# Nanobody substitutions against a UPF0033 domain-containing protein

The target is a UPF0033 domain-containing protein from Cyanobacteriota.

Target sequence: MSDSPLSEHNYNNNQPFIADAHLDLRGTPCPINFVRTKLKLEQMPPNSLLEVWLDPGEPVEQVPDSLVMEGYQLESIEERQEFFSLLIRRPTSLSIMER

Starting nanobody, numbered sequentially like the target: QVQLVESGGGLVQAGGSLRLSCAASGRTSSIILMGWYRQAPGKQRELVAAILLRGITDYGDFVKGRFTISRGNAKNTVYLQMNSLSVEDTAVYYCAAAGKFRPGPGGRFDTEFDYWGQGTQVTVSS

Every structure and outcome here is computed, and none is measured in a laboratory.

## Trial 1: G55T

May I ask whether G55T is bad news for binding? It is predicted to be neither good nor bad. In the binder's CDR2, Gly55 only grazes target Asp65, while threonine hydrogen-bonds to it without evident benefit. The parent, meaning the best design so far, stays unchanged.

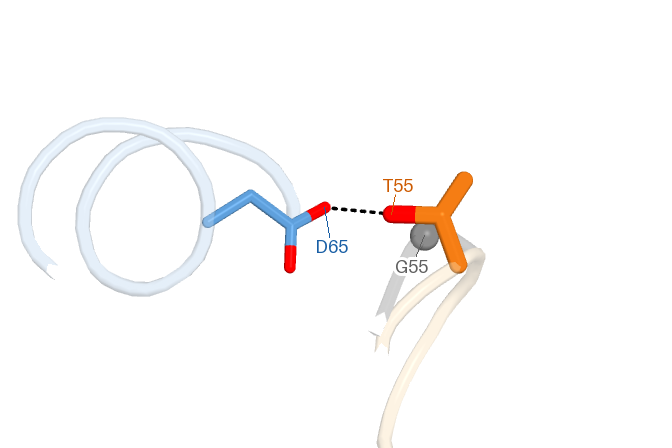
G55T beside target Asp65, with the old side chain gray, the new one orange and target residues blue. Here and below, any dashes link polar atoms that lie close in one sampled model; the text follows the consensus of the predictions, so the two can differ.

## Trial 2: S30R and F101S

Do S30R and F101S together improve on the parent? No, they are a predicted step backward. In the parent, CDR1's Ser30 brushes target Glu79, while CDR3's Phe101 rests on target Leu74 and pairs backbones with Ile77. The variant cannot be placed reliably, and neither substitution can be blamed alone.

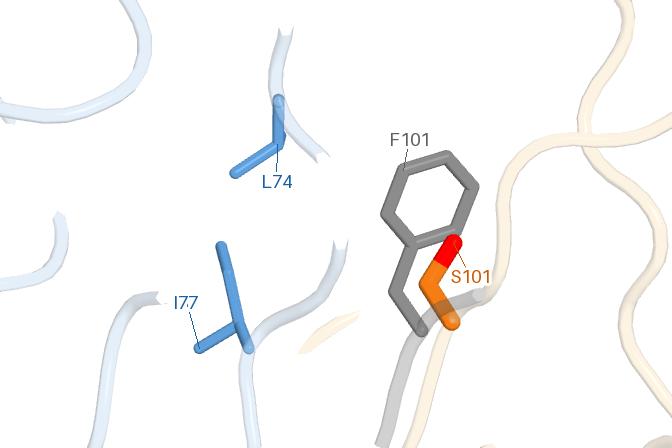
F101S overlaid on the parent's pose, near target Leu74 and Ile77.

## Trial 3: P103G

Would you agree that P103G makes a better binder? The prediction agrees, and this becomes the parent. CDR3's Pro103 only skims target Leu74 and Glu75, whereas glycine forms a backbone hydrogen bond with Glu75. Binder Phe101 also gains packing against target Ser76 and Ile77. Glycine offers flexibility and the backbone NH that proline lacks, which probably help the loop settle along this target strand.

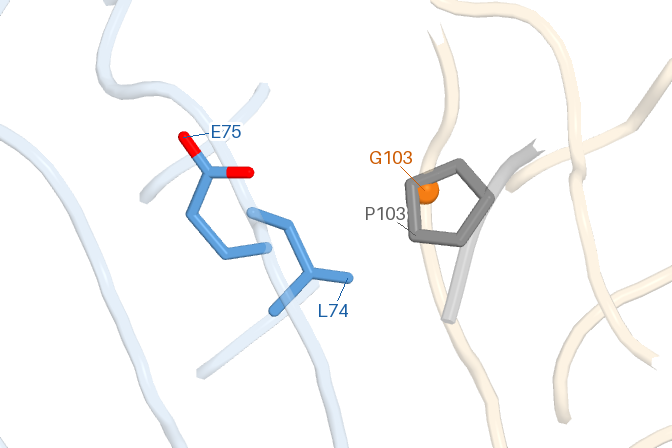
P103G beside target Leu74 and Glu75.

## Trial 4: R102K

Is it true that R102K weakens binding? No, predicted binding barely shifts, and the parent stays. CDR3's Arg102 lies against target Phe17 and forms a salt bridge with Glu78. Lysine merely brushes target Glu75 and Ser76 in a shifted pose, so arginine's particular contacts appear dispensable.

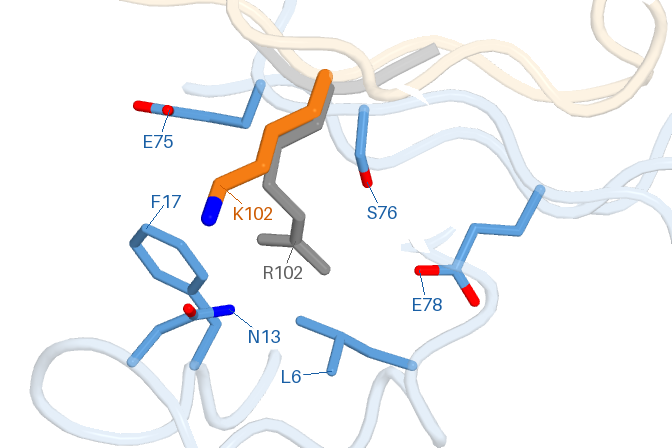
R102K with target Phe17, Glu75, Ser76 and Glu78.

## Trial 5: I32L

Does I32L weaken or strengthen the association? It is predicted to do neither, so isoleucine stays. Both side chains at this CDR1 position nestle against target Ile77 and Phe84, a hydrophobic patch that seems to accept either shape.

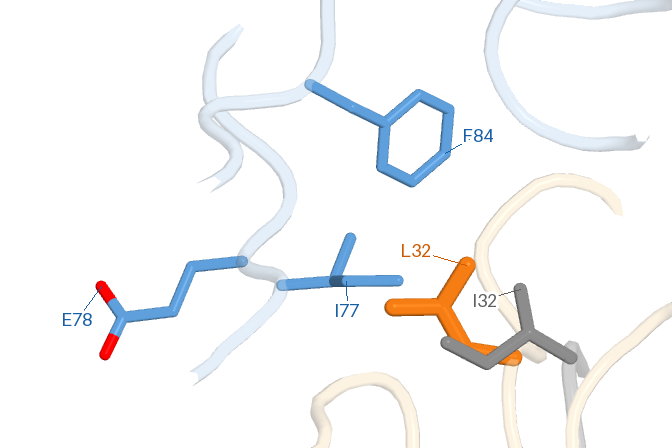
I32L against target Ile77 and Phe84.

## Trial 6: F101Y

Is F101Y bad news for binding? No, it is computed to be neutral, and phenylalanine stays. Tyrosine preserves the packing on target Leu74, Ser76 and Ile77 and the backbone bond to Ile77, and adds contact with Glu75. Binder Arg102 loses its salt bridge at no apparent net cost.

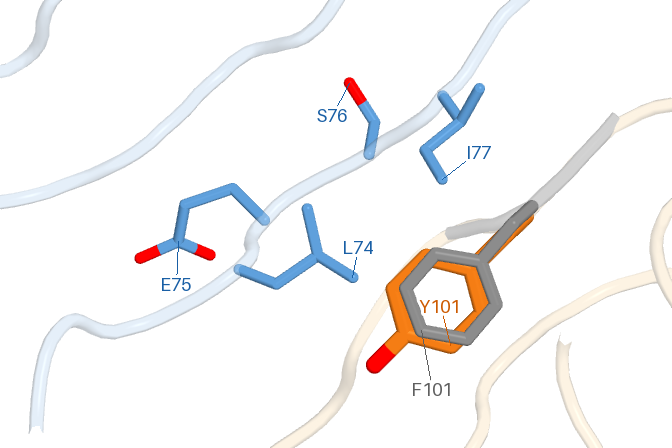
F101Y along target Leu74, Glu75, Ser76 and Ile77.

## Trial 7: G103Y

Is G103Y an improvement over the parent? No, it is a modelled step backward. Tyrosine keeps the backbone bond to target Glu75 and leans on Leu74, but binder Phe101 loses its packing on target Ile77, and binder Arg102 its salt bridge. Bulk here may unsettle the neighbors, so the backbone bond alone seems insufficient.

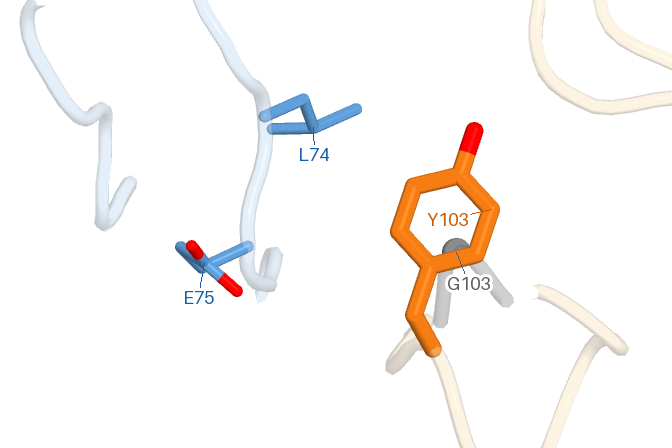
G103Y beside target Leu74 and Glu75.

## Trial 8: R102G

Suppose I claim that R102G makes a better binder: do you agree? You should disagree, as predicted binding is far worse. Arginine's contacts with target Phe17 and Glu78 give way to an uncertain pose. Since lysine is tolerated, the loop may need a long or positive side chain here, or become too floppy with another glycine.

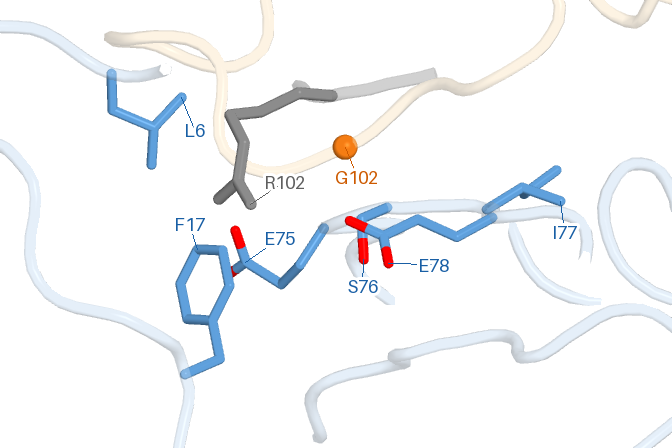
R102G overlaid on the parent's pose, near target Phe17 and Glu78.

## Trial 9: F101H

Is it true or false that F101H weakens binding? True, it is predicted to become much weaker. Phenylalanine covers target Leu74, Ser76 and Ile77, but histidine yields no dependable arrangement. Its smaller, more polar ring probably cannot supply the hydrophobic surface of phenylalanine or tyrosine.

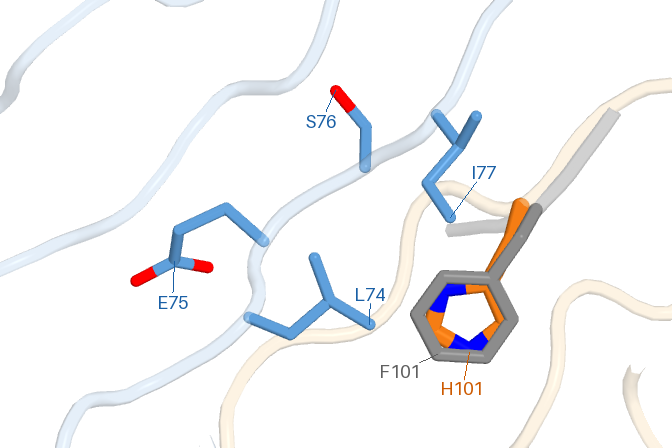
F101H overlaid on the parent's pose, along target Leu74 to Ile77.

## Trial 10: G104R

Does G104R strengthen or weaken the association? It weakens it in the prediction. Neither residue at this CDR3 position touches the target consistently, so direct contacts do not explain the loss. The pose shifts, perhaps because glycine permits a loop shape that arginine resists.

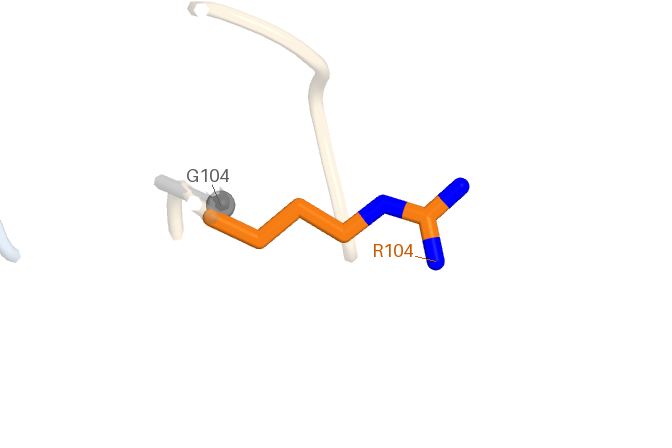
G104R, with no target residue near enough to be drawn.

## Trial 11: E112K

Might E112K be bad news for binding? It is expected to be neither bad nor good, and the parent stands. CDR3's Glu112 grazes target Pro5, while lysine rests against target Tyr11 in a shifted pose. Either charge seems acceptable here.

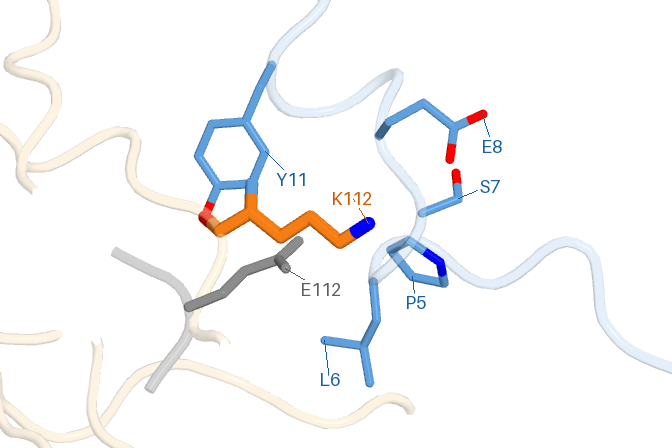
E112K near target Pro5 and Tyr11.

## Trial 12: R102M and G103T

Is R102M with G103T an improvement? No, predicted binding falls back. Methionine lies against target Pro16 and Phe17 but cannot form arginine's salt bridge with Glu78. Threonine keeps the backbone bond to target Glu75 and adds packing there. The lost charge, the lost glycine or both could be responsible.

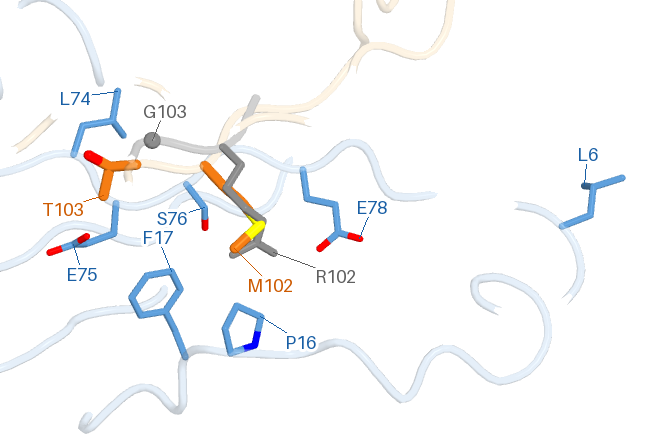
R102M and G103T with target Pro16, Phe17, Glu75 and Glu78.

## Trial 13: L52F

Would you agree that the L52F variant binds better? The prediction disagrees: it binds far worse. CDR2's Leu52 sits against target Ile77, and with phenylalanine no trustworthy pose emerges. Both are hydrophobic, so the ring may simply be too large for the space.

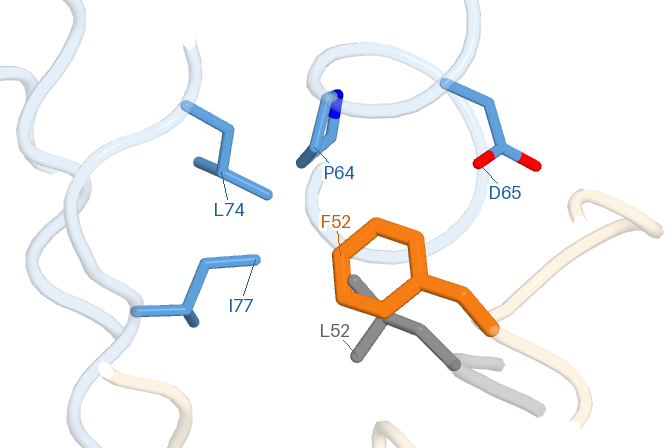
L52F among target Pro64, Asp65, Leu74 and Ile77.

## Trial 14: S30R and G55T

Is it true that S30R with G55T makes a weaker binder? No, it makes a stronger one by prediction, and both pass into the parent. Where Ser30 hardly reached target Glu79, arginine forms a salt bridge with it, lies against Phe84 and hydrogen-bonds to the target loop's backbone at Arg80 and Gln81. Binder Thr55 adds a hydrogen bond to target Asp65, while binder Arg102 loses its salt bridge.

G55T alone was neutral, which hints at a role for arginine, but that was in a different parent, so the credit stays with the pair.

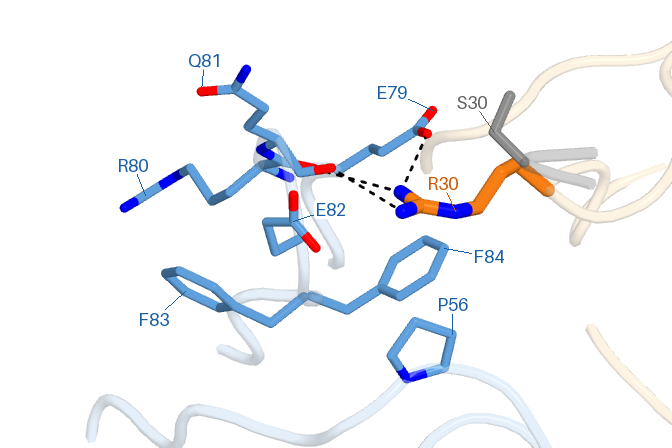
S30R beside target Glu79, Arg80, Gln81 and Phe84.

## Trial 15: L52D

Does L52D weaken or strengthen the association? It greatly weakens the modelled association. Leucine's packing on target Ile77 is replaced by no reliable placement at all. Burying a carboxylate against a hydrophobic side chain is costly, and together with L52F this suggests that both size and polarity matter.

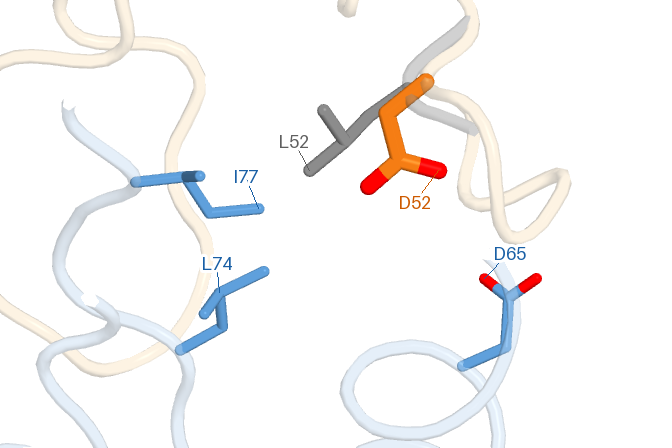
L52D overlaid on the parent's pose, near target Asp65, Leu74 and Ile77.

## Trial 16: R30Y

May I ask whether R30Y is bad news? No, predicted binding is about level, and arginine stays. Tyrosine gives up the salt bridge and hydrogen bonds, yet lies against target Pro56, Glu79 and Phe84. Reaching this patch may matter more than carrying a charge.

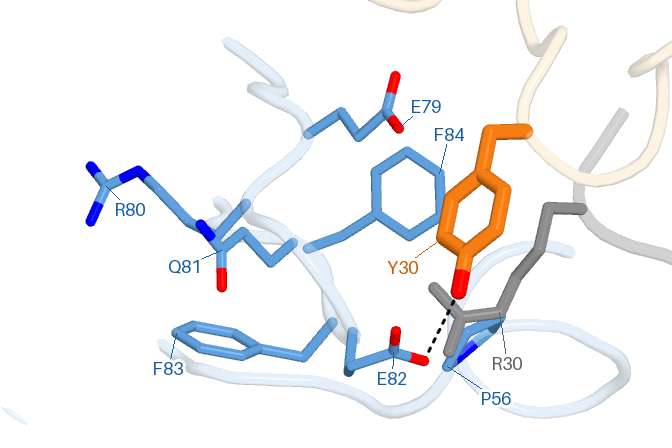
R30Y with target Pro56, Glu79 and Phe84.

## Trial 17: L53G

Is L53G an improvement over the parent? Yes, a predicted improvement, and it is carried forward. CDR2's Leu53 rests on target Pro64, whereas glycine only skims Glu61 and Asp65. However, binder Arg54 and Thr55 gain backbone hydrogen bonds to target Asp65, and binder Ile56 takes up the packing on Pro64. Removing the side chain probably lets the loop fit more closely against the target helix.

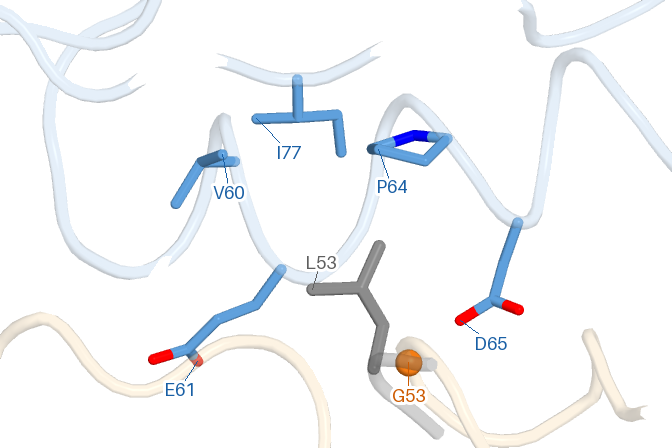
L53G beside target Glu61, Pro64 and Asp65.

## Trial 18: F101E and R102N

If I claim that F101E with R102N binds better, do you agree? You should not, since computed binding is far worse. The parent's ring on target Leu74, Ser76 and Ile77 is removed, as is its salt bridge to Glu78, which had returned, and the pose becomes uncertain. Glutamate probably suits this acidic strand poorly, but the two effects cannot be separated.

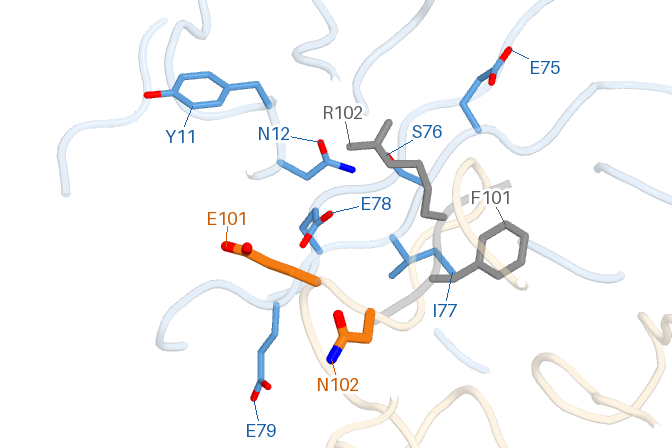
F101E and R102N overlaid on the parent's pose, along target Glu75 to Glu79.

## Trial 19: F101Q

Is it true or false that F101Q weakens binding? True, predicted binding drops sharply. Phenylalanine lies along target Leu74, Ser76 and Ile77, while glutamine gives no convincing pose. Its backbone could in principle still pair with Ile77, which points to the missing hydrophobic ring as the cause.

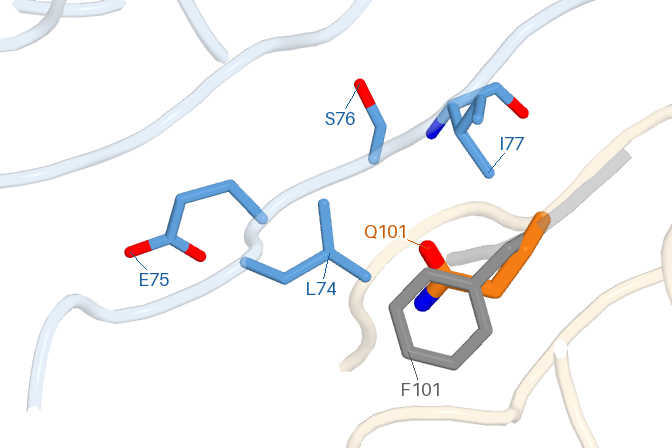
F101Q along target Leu74, Glu75, Ser76 and Ile77.

## What the target wants from a binder

The best design in the series carries S30R, L53G, G55T and P103G. It is predicted to bind far better than the start, with a confidently modelled interface.

Final sequence: QVQLVESGGGLVQAGGSLRLSCAASGRTSRIILMGWYRQAPGKQRELVAAILGRTITDYGDFVKGRFTISRGNAKNTVYLQMNSLSVEDTAVYYCAAAGKFRGGPGGRFDTEFDYWGQGTQVTVSS

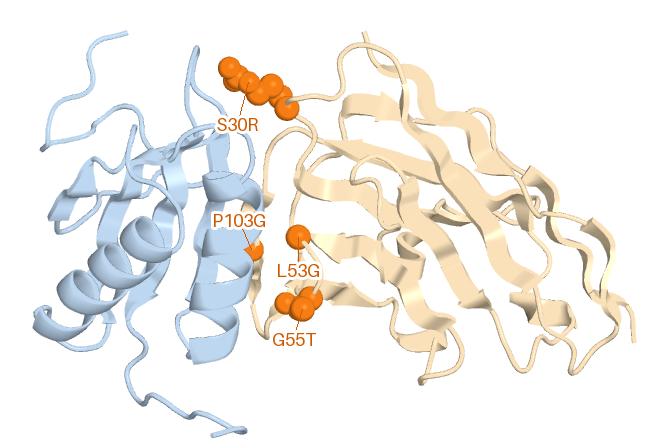
The final complex, with the target pale blue, the binder pale orange and side chains that differ from the start as orange spheres.

Along the target strand from Leu74 to Glu79, the predictions favor phenylalanine or tyrosine at binder position 101, arginine or lysine at 102, and glycine at 103 and 104, with 101 and 103 pairing backbones with the strand. Around target Ile77, they favor leucine at binder position 52 and isoleucine or leucine at 32.

Near target Glu79 and Phe84, arginine and tyrosine serve about equally at binder position 30. Against the target helix, the favored CDR2 has Gly53, with Thr55 bonding to target Asp65 and binder Ile56 covering target Pro64 and Val68.

The predictions disfavor smaller polar side chains at binder position 101, glycine at 102, proline or bulk at 103, arginine at 104, and a large ring or negative charge at 52.